Designing a minibinder for a Bacillota cytoplasmic protein

A surface that mixes oily and charged side chains poses an awkward problem. Covering the oily ones is favorable, but polar groups buried along with them lose their water and need new partners. The site on our target, a cytoplasmic protein from Bacillota, is such a surface, with leucines and aromatic rings lying among acidic and basic residues on strands and loops.

The target sequence, possibly one domain of the protein: MEKDTLTLLPNGSVIRLKEGTKKLVIYGRKQMLMTEPPRQFDYIGCLYPEGYINPDYTYVFNHEDIEEIIFRGYVDEEEEAFAGNLNE

The starting design, a helical minibinder of 89 residues: SAEQRGEDEIAAQRFLLGITRGLPSDLLREKRPPYRRLAQAVRRLAREGRTPERVQAVRAAFDAFQSGLPEEIRRKAQRFMDRFLAAVQ

Predicted complex (target, then binder):
Amino acid sequence: MEKDTLTLLPNGSVIRLKEGTKKLVIYGRKQMLMTEPPRQFDYIGCLYPEGYINPDYTYVFNHEDIEEIIFRGYVDEEEEAFAGNLNE
Amino acid sequence: SAEQRGEDEIAAQRFLLGITRGLPSDLLREKRPPYRRLAQAVRRLAREGRTPERVQAVRAAFDAFQSGLPEEIRRKAQRFMDRFLAAVQ
């Protein structure tokens, strides 16, 4: 069976979405939007360089929406363990 | 219905991301007040239900937001607004 794992970018990563110029900072992965039915997204981000302002400036998106990875966030054993659990 | 409101909330998120991803930082900063009003209007419509009053509030907030933006940016924003309105009518 093919292992359906996508190693998501770590928090703190800075990216640019397709057809856009504004950069975002990833601060959450496998984010669930509590709609009916609930919808899951690979990432939630806030504006770069502004950072988190309030919920009106937070955005959910999927890995395939990313055009450019500008900076990959910090990774150590703690992040690797956490990221491994996200795919479950 | 709860399902319809859930789909409208996804449409609102896509709309806000669509207009945001095409704006440079200085314009986003300048447009903070009208952007906040627009975000509040689309979220209210999605969470509390579609009414002509709420649709008009979104249209008014969008007009205020796009006012003074360069034409290319306004055309892109209008496409996202048209798509959102088609989804919630």

All structures and binding outcomes here come from computation, and none has been measured. Each design is made from the baseline, the best design so far, and compared with it. Edits carry forward only when their design becomes the new baseline. The starting design has no reliably modelled pose on the target.

Design 1. The edits are L to W at position 23 and R to Q at position 32. Predicted binding stays about the same, so the starting design remains the baseline. A binder loop gains a large ring and helix 2 loses a positive charge, but the pose is still uncertain.

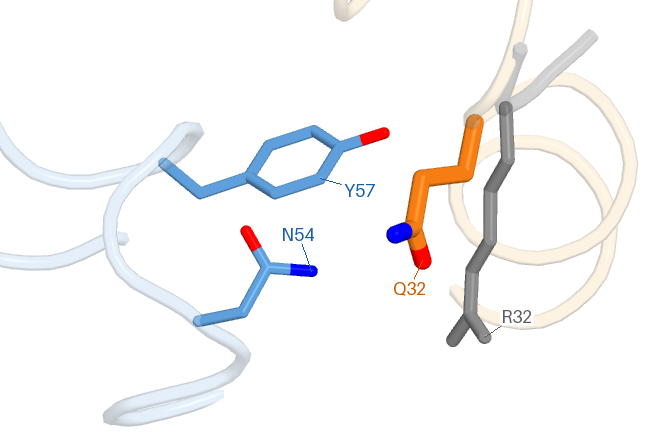
R to Q at position 32 near target N54 and Y57, with the old binder laid onto the new pose, the old side chain gray, the new one orange and target residues blue. The close-ups each come from a single predicted structure, whose polar contacts are dashed; the text goes by what most predictions agree on, which may be fewer bonds.

Design 2. Helix 1 takes E to R at position 3, E to L at position 7 and T to Q at position 20. Together they are predicted to weaken binding. The helix becomes more positive, though without a dependable pose no contact can explain the loss.

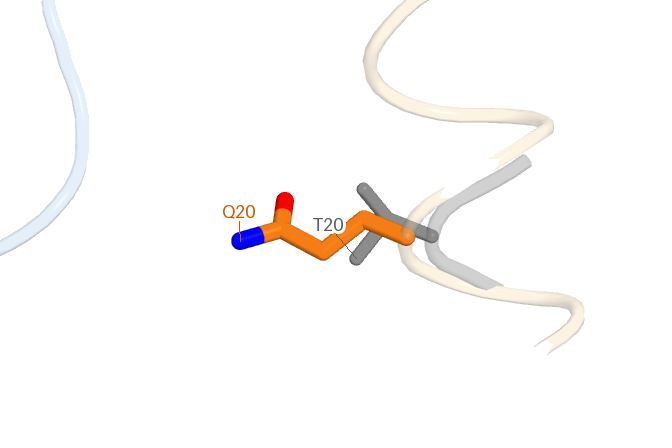
T to Q at position 20, with the old binder laid onto the new pose and no target residue close enough to draw.

Design 3. A single edit, L to A at position 17, is predicted to weaken binding. Alanine suits a helix but offers much less oily surface, so the leucine's bulk may matter, even though its partners cannot be identified here.

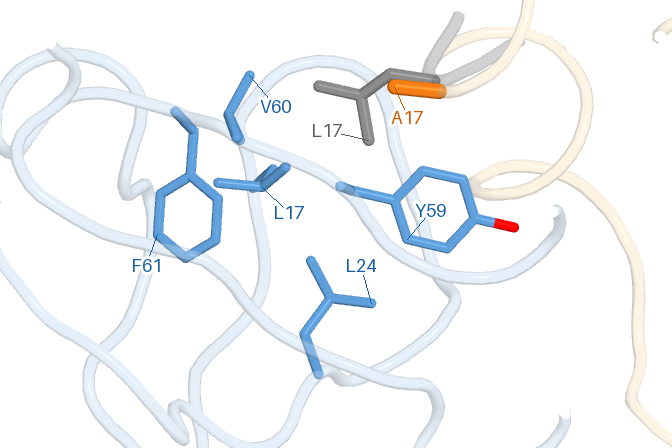
L to A at binder position 17, with target L17, L24, Y59, V60 and F61.

Design 4. This design combines R to N at position 21, L to F at position 23 and Y to P at position 35. Predicted binding hardly moves, and the baseline stands. Proline usually disrupts a helix, but a binder with no settled pose may have little to lose.

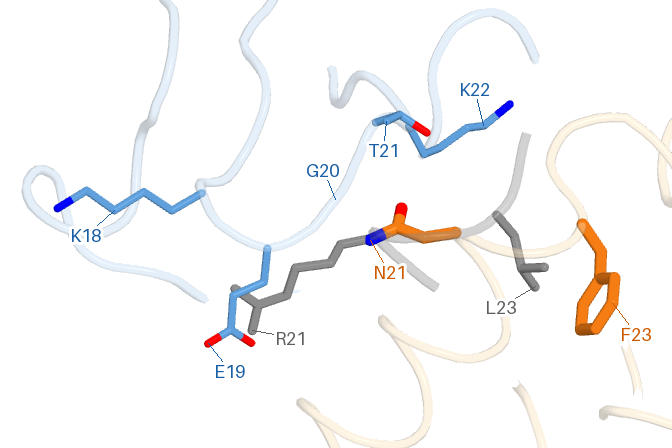
R to N at position 21 and L to F at position 23, beside target residues K18 through K22.

Design 5. The edits are E to I at position 9, R to I at position 14 and L to Y at position 28. Binding is predicted to weaken. Two charges on helix 1 give way to oily side chains and helix 2 gains a ring, yet no clear placement emerges.

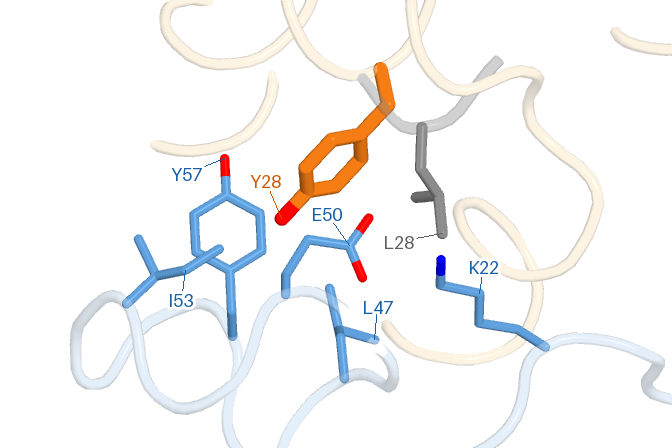
L to Y at position 28, with target K22, L47, E50, I53 and Y57.

Design 6. Combining I to L at position 10, Q to R at position 13 and S to T at position 25 weakens predicted binding. Two edits are conservative and one adds a charge, but the docking is too uncertain to assign blame.

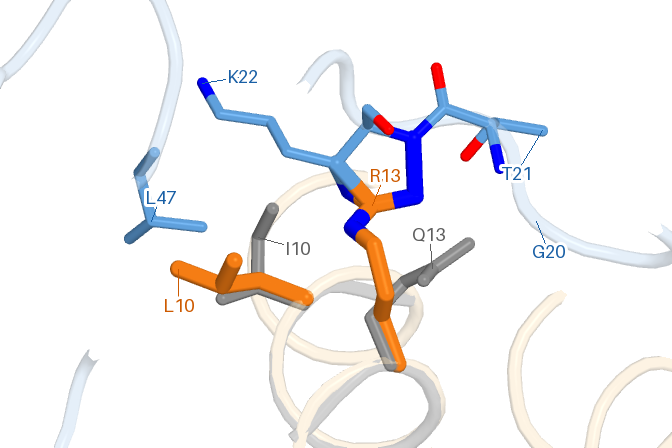
I to L at position 10 and Q to R at position 13 near target G20, T21, K22 and L47, with the old binder laid onto the new pose.

Design 7. Next come Q to W at position 13, L to K at position 23 and Y to T at position 35. The set is predicted to weaken binding. Helix 1 gains a ring, helix 2 loses one and the loop between them gains a charge, with no trustworthy contacts to interpret.

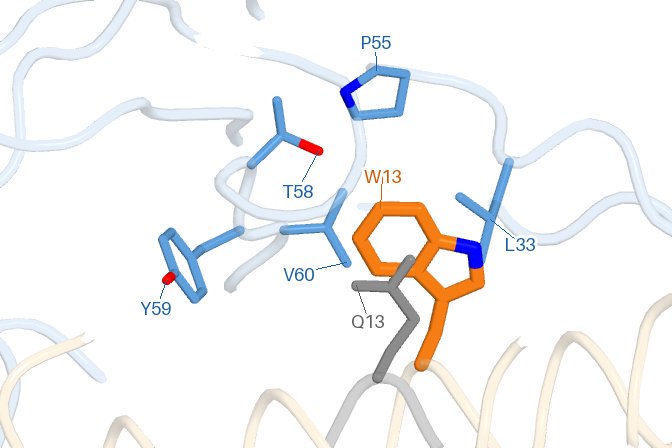
Q to W at position 13, with target L33, P55, T58, Y59 and V60.

Design 8. With R to L at position 14, L to F at position 23 and Y to F at position 35, binding is expected to weaken. The pose remains unresolved, which suggests that a greasier binder is not enough in itself.

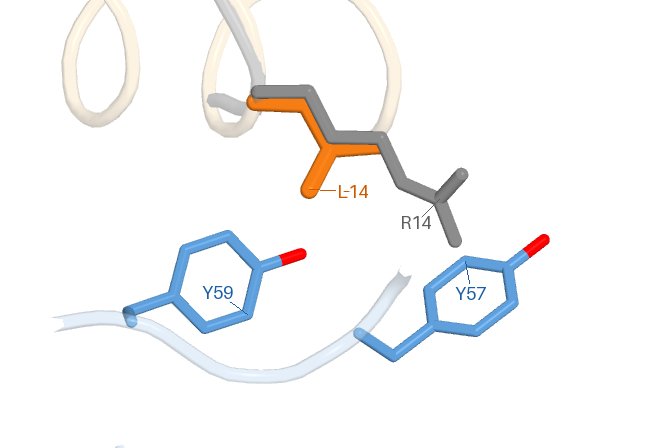
R to L at position 14 near target Y57 and Y59, with the old binder laid onto the new pose.

Design 9. This design pairs L to H at position 17 with Y to D at position 35, and is predicted to weaken binding. Both positions become more polar. Lost oily surface would fit design 3, but there is no firm pose to confirm it.

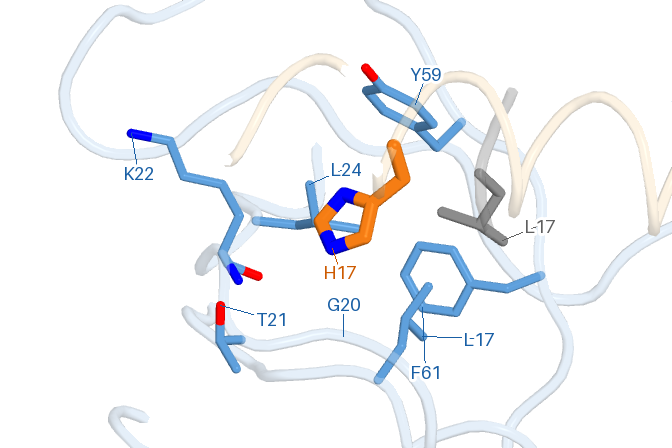
L to H at binder position 17, with target residues including L17, L24, Y59 and F61.

Design 10. On its own, Q to F at position 13 weakens predicted binding. The contacts are unknown, but designs with arginine, tryptophan and phenylalanine here have all lost ground, hinting that the smaller, neutral glutamine fits better.

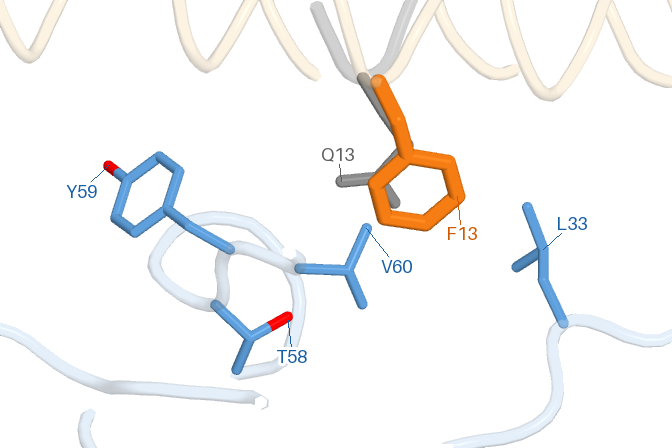
Q to F at position 13, with target L33, T58, Y59 and V60.

Design 11. The edits are E to Q at position 9 and L to W at position 28. They are predicted to strengthen binding greatly, and this becomes the baseline. The binder now has a well-defined pose, with its Q9 against target T35 and its W28 against target K22, L47 and Y57. Tryptophan's broad ring plausibly covers that patch better than leucine, while glutamine removes a negative charge from a helix that approaches target E36. Neither edit is tested alone, so they share the credit.

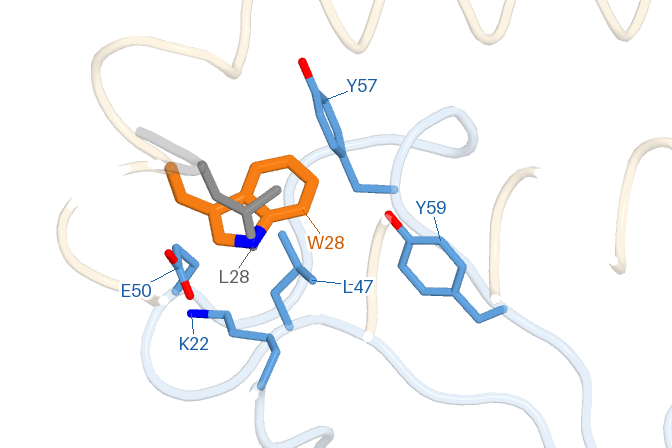
L to W at position 28, with target K22, L47, E50, Y57 and Y59.

Design 12. The edits are L to S at position 17 and R to N at position 21. Predicted binding weakens sharply, and the pose becomes uncertain again. In the baseline, binder L17 rests against target L17 and Y59. Binder R21 lies along target L17, E19 and G20, hydrogen bonds to the backbone of target K18, and pairs its own backbone with those of target T21 and K22. Two short polar side chains probably cannot fill the same space.

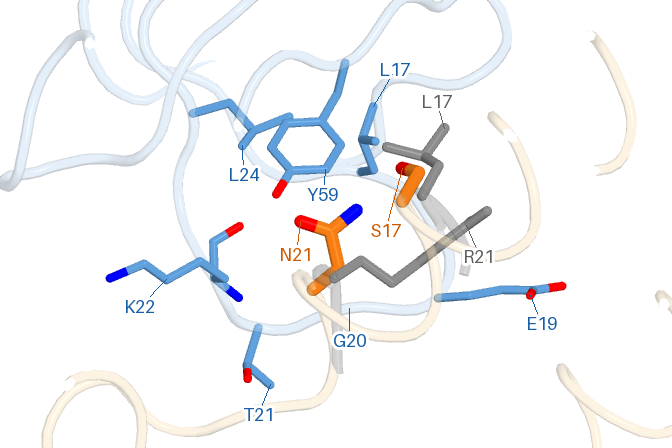
L to S at position 17 and R to N at position 21, with target residues including L17, E19, L24 and Y59.

Design 13. Here the edits are I to L at position 19, R to I at position 21 and M to F at position 81. Predicted binding is essentially unchanged, so none is kept. Binder positions 19 and 81 make no lasting target contact before or after. Binder I21 loses the bond to target K18 but keeps the backbone pairing and meets target L17, G20 and L24. Elsewhere, contacts gained by binder Q13 and F80 may offset those lost by binder R32 and Y35.

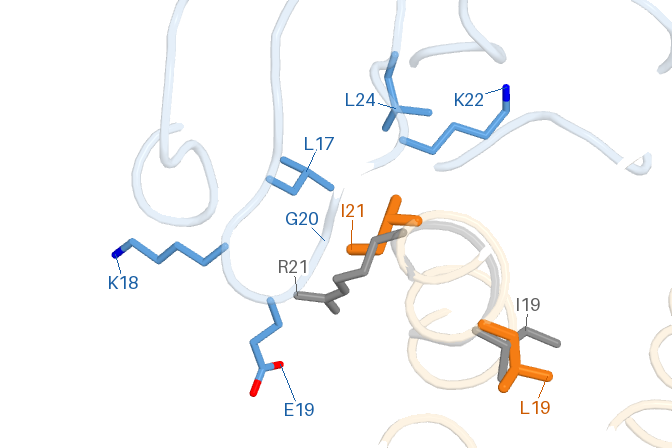
R to I at position 21 and I to L at position 19, with target L17, K18, E19, G20, K22 and L24.

Design 14. This design combines T to M at position 20, R to I at position 21 and P to S at position 70. It is predicted to strengthen binding, and all three edits join the baseline. Binder T20 reached only target Y59, whereas M20 gives up a hydrogen bond to that residue and spreads across target L47, Y57 and Y59. Binder I21 again keeps the backbone pairing, and position 70 has no steady contact. Binder Q13 gains a hydrogen bond to the target V60 backbone and binder F80 and R83 engage target E19, while binder W28 and R32 shed some contacts. Flexible, oily methionine is a plausible contributor, though its effect is not isolated.

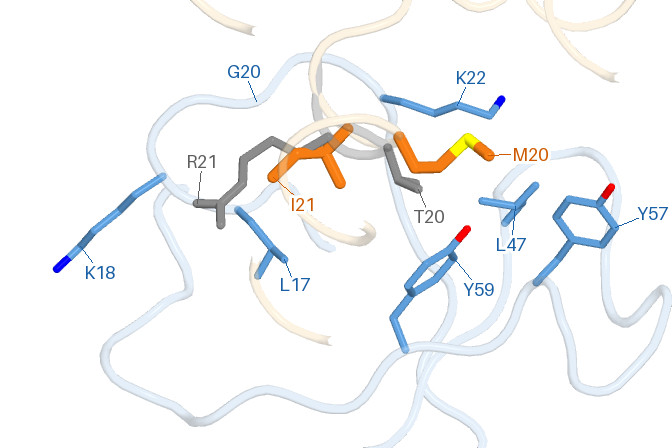
T to M at position 20 and R to I at position 21, with target residues including L17, G20, L47, Y57 and Y59.

Design 15. Together, L to V at position 16, L to E at position 23 and R to I at position 36 are predicted to weaken binding greatly. Binder positions 16 and 36 only graze target Y59 and Y57, respectively, before and after, and position 23 loses its light touch on target T21 and K22. The pose shifts, however. Despite some new contacts, binder I10, Q13 and M20 lose their packing against target R39, V60 and Y59, respectively. Residues at the rim may help hold the central ones in place.

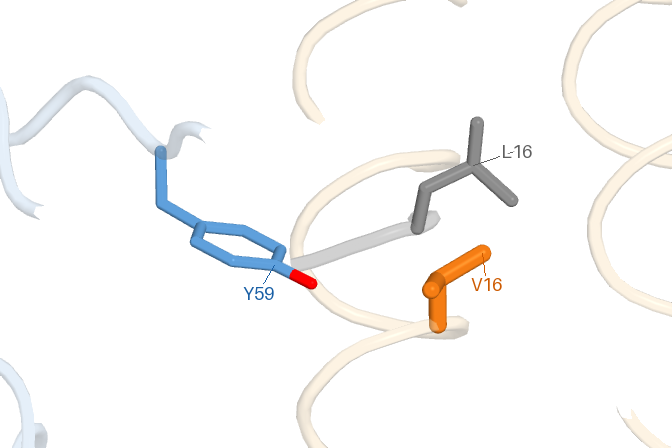
L to V at position 16, beside target Y59.

Design 16. A single edit, G to N at position 22, is predicted to strengthen binding and enters the baseline. The glycine only brushed target T21, while asparagine hydrogen bonds to the backbone of target E19. Binder W28 also picks up target I53. The gain likely comes from giving an exposed loop backbone a polar partner.

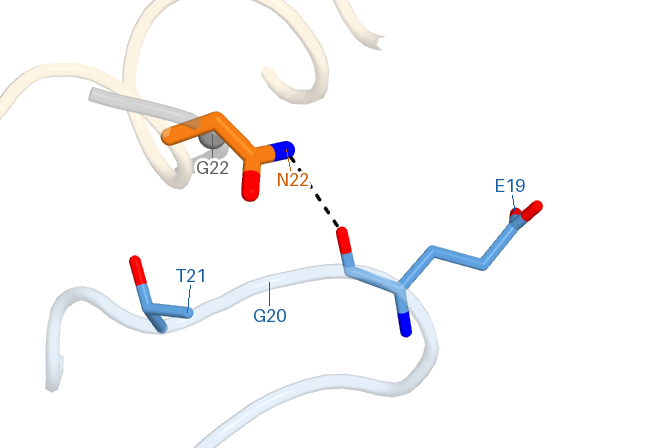
G to N at position 22, with target E19, G20 and T21.

Design 17. The edits are I to L at position 21 and Y to L at position 35. Binding is predicted to weaken substantially. Binder L21 retains the backbone pairing and the contacts with target L17 and L24. Binder Y35, however, lay against target Y57 and hydrogen bonded to target Y59, whereas leucine merely skims Y57. Losing the ring and its hydroxyl seems the likelier cause, although the edits are not separated.

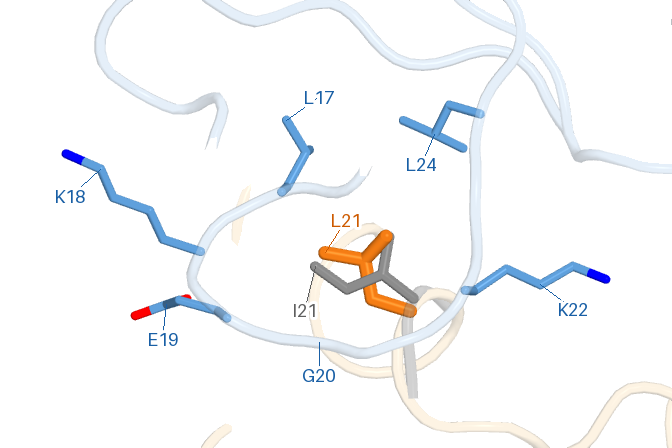
I to L at position 21, with target L17, K18, E19, G20, K22 and L24.

Design 18. Pairing K to Y at position 76 with R to N at position 83 weakens predicted binding by a wide margin. Binder K76 scarcely reached target T21, and tyrosine adds a hydrogen bond to the target E19 backbone. But E19 loses both its salt bridge to binder R83 and its contact with binder F80. The new bond apparently cannot make up for them.

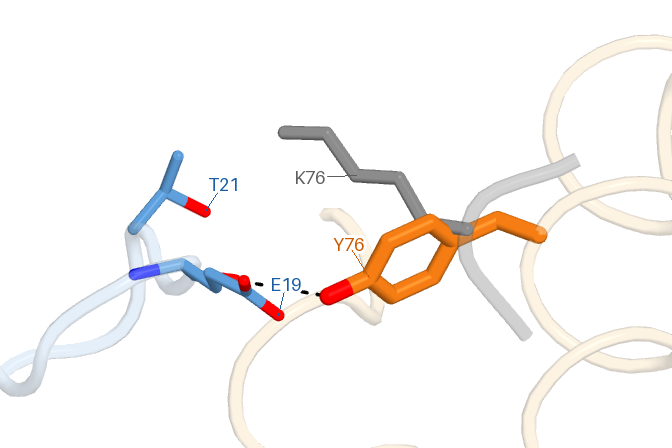
K to Y at position 76, with target E19 and T21.

The best overall is design 16, which carries the edits of designs 11, 14 and 16. It has a confidently modelled interface and is predicted to bind far more strongly than the start.

Its sequence: SAEQRGEDQIAAQRFLLGIMINLPSDLWREKRPPYRRLAQAVRRLAREGRTPERVQAVRAAFDAFQSGLSEEIRRKAQRFMDRFLAAVQ

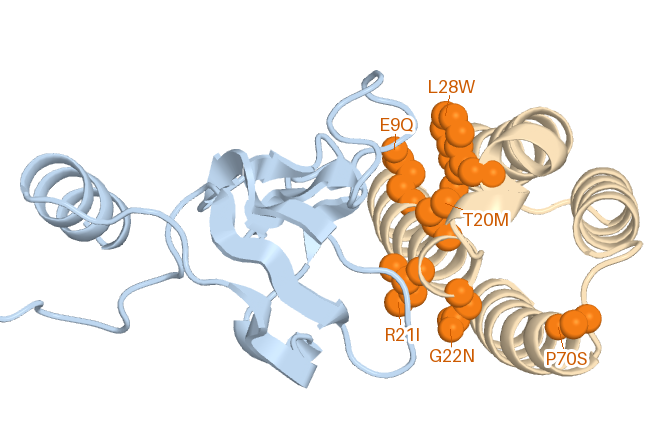
The final complex, with the target pale blue, the binder pale orange and side chains that differ from the start as orange spheres.

The predictions favor a binder that covers the target's leucines and tyrosines with well-fitted hydrophobic side chains. On helix 1, binder L17 and I21 meet target L17, M20 spans target L47 and Y59, and I10 sits against target L33, R39 and F41. Helix 2 supplies rings: W28 over target L47, I53 and Y57, and Y35, which contacts target Y57 and hydrogen bonds to target Y59.

Around that core, they favor neutral amides at binder positions 9, 13 and 22, the latter two bonding to target backbone. Complementary charges complete the modelled interface, pairing binder E7 with target R39, binder R43 with target D56 and binder R83 with target E19. Mostly on the evidence of combined edits, the predictions argue against small or polar residues at binder position 17, bulky ones at 13, losing the tyrosine at 35 or the arginine at 83, and disturbing the rim at 16, 23 and 36 together.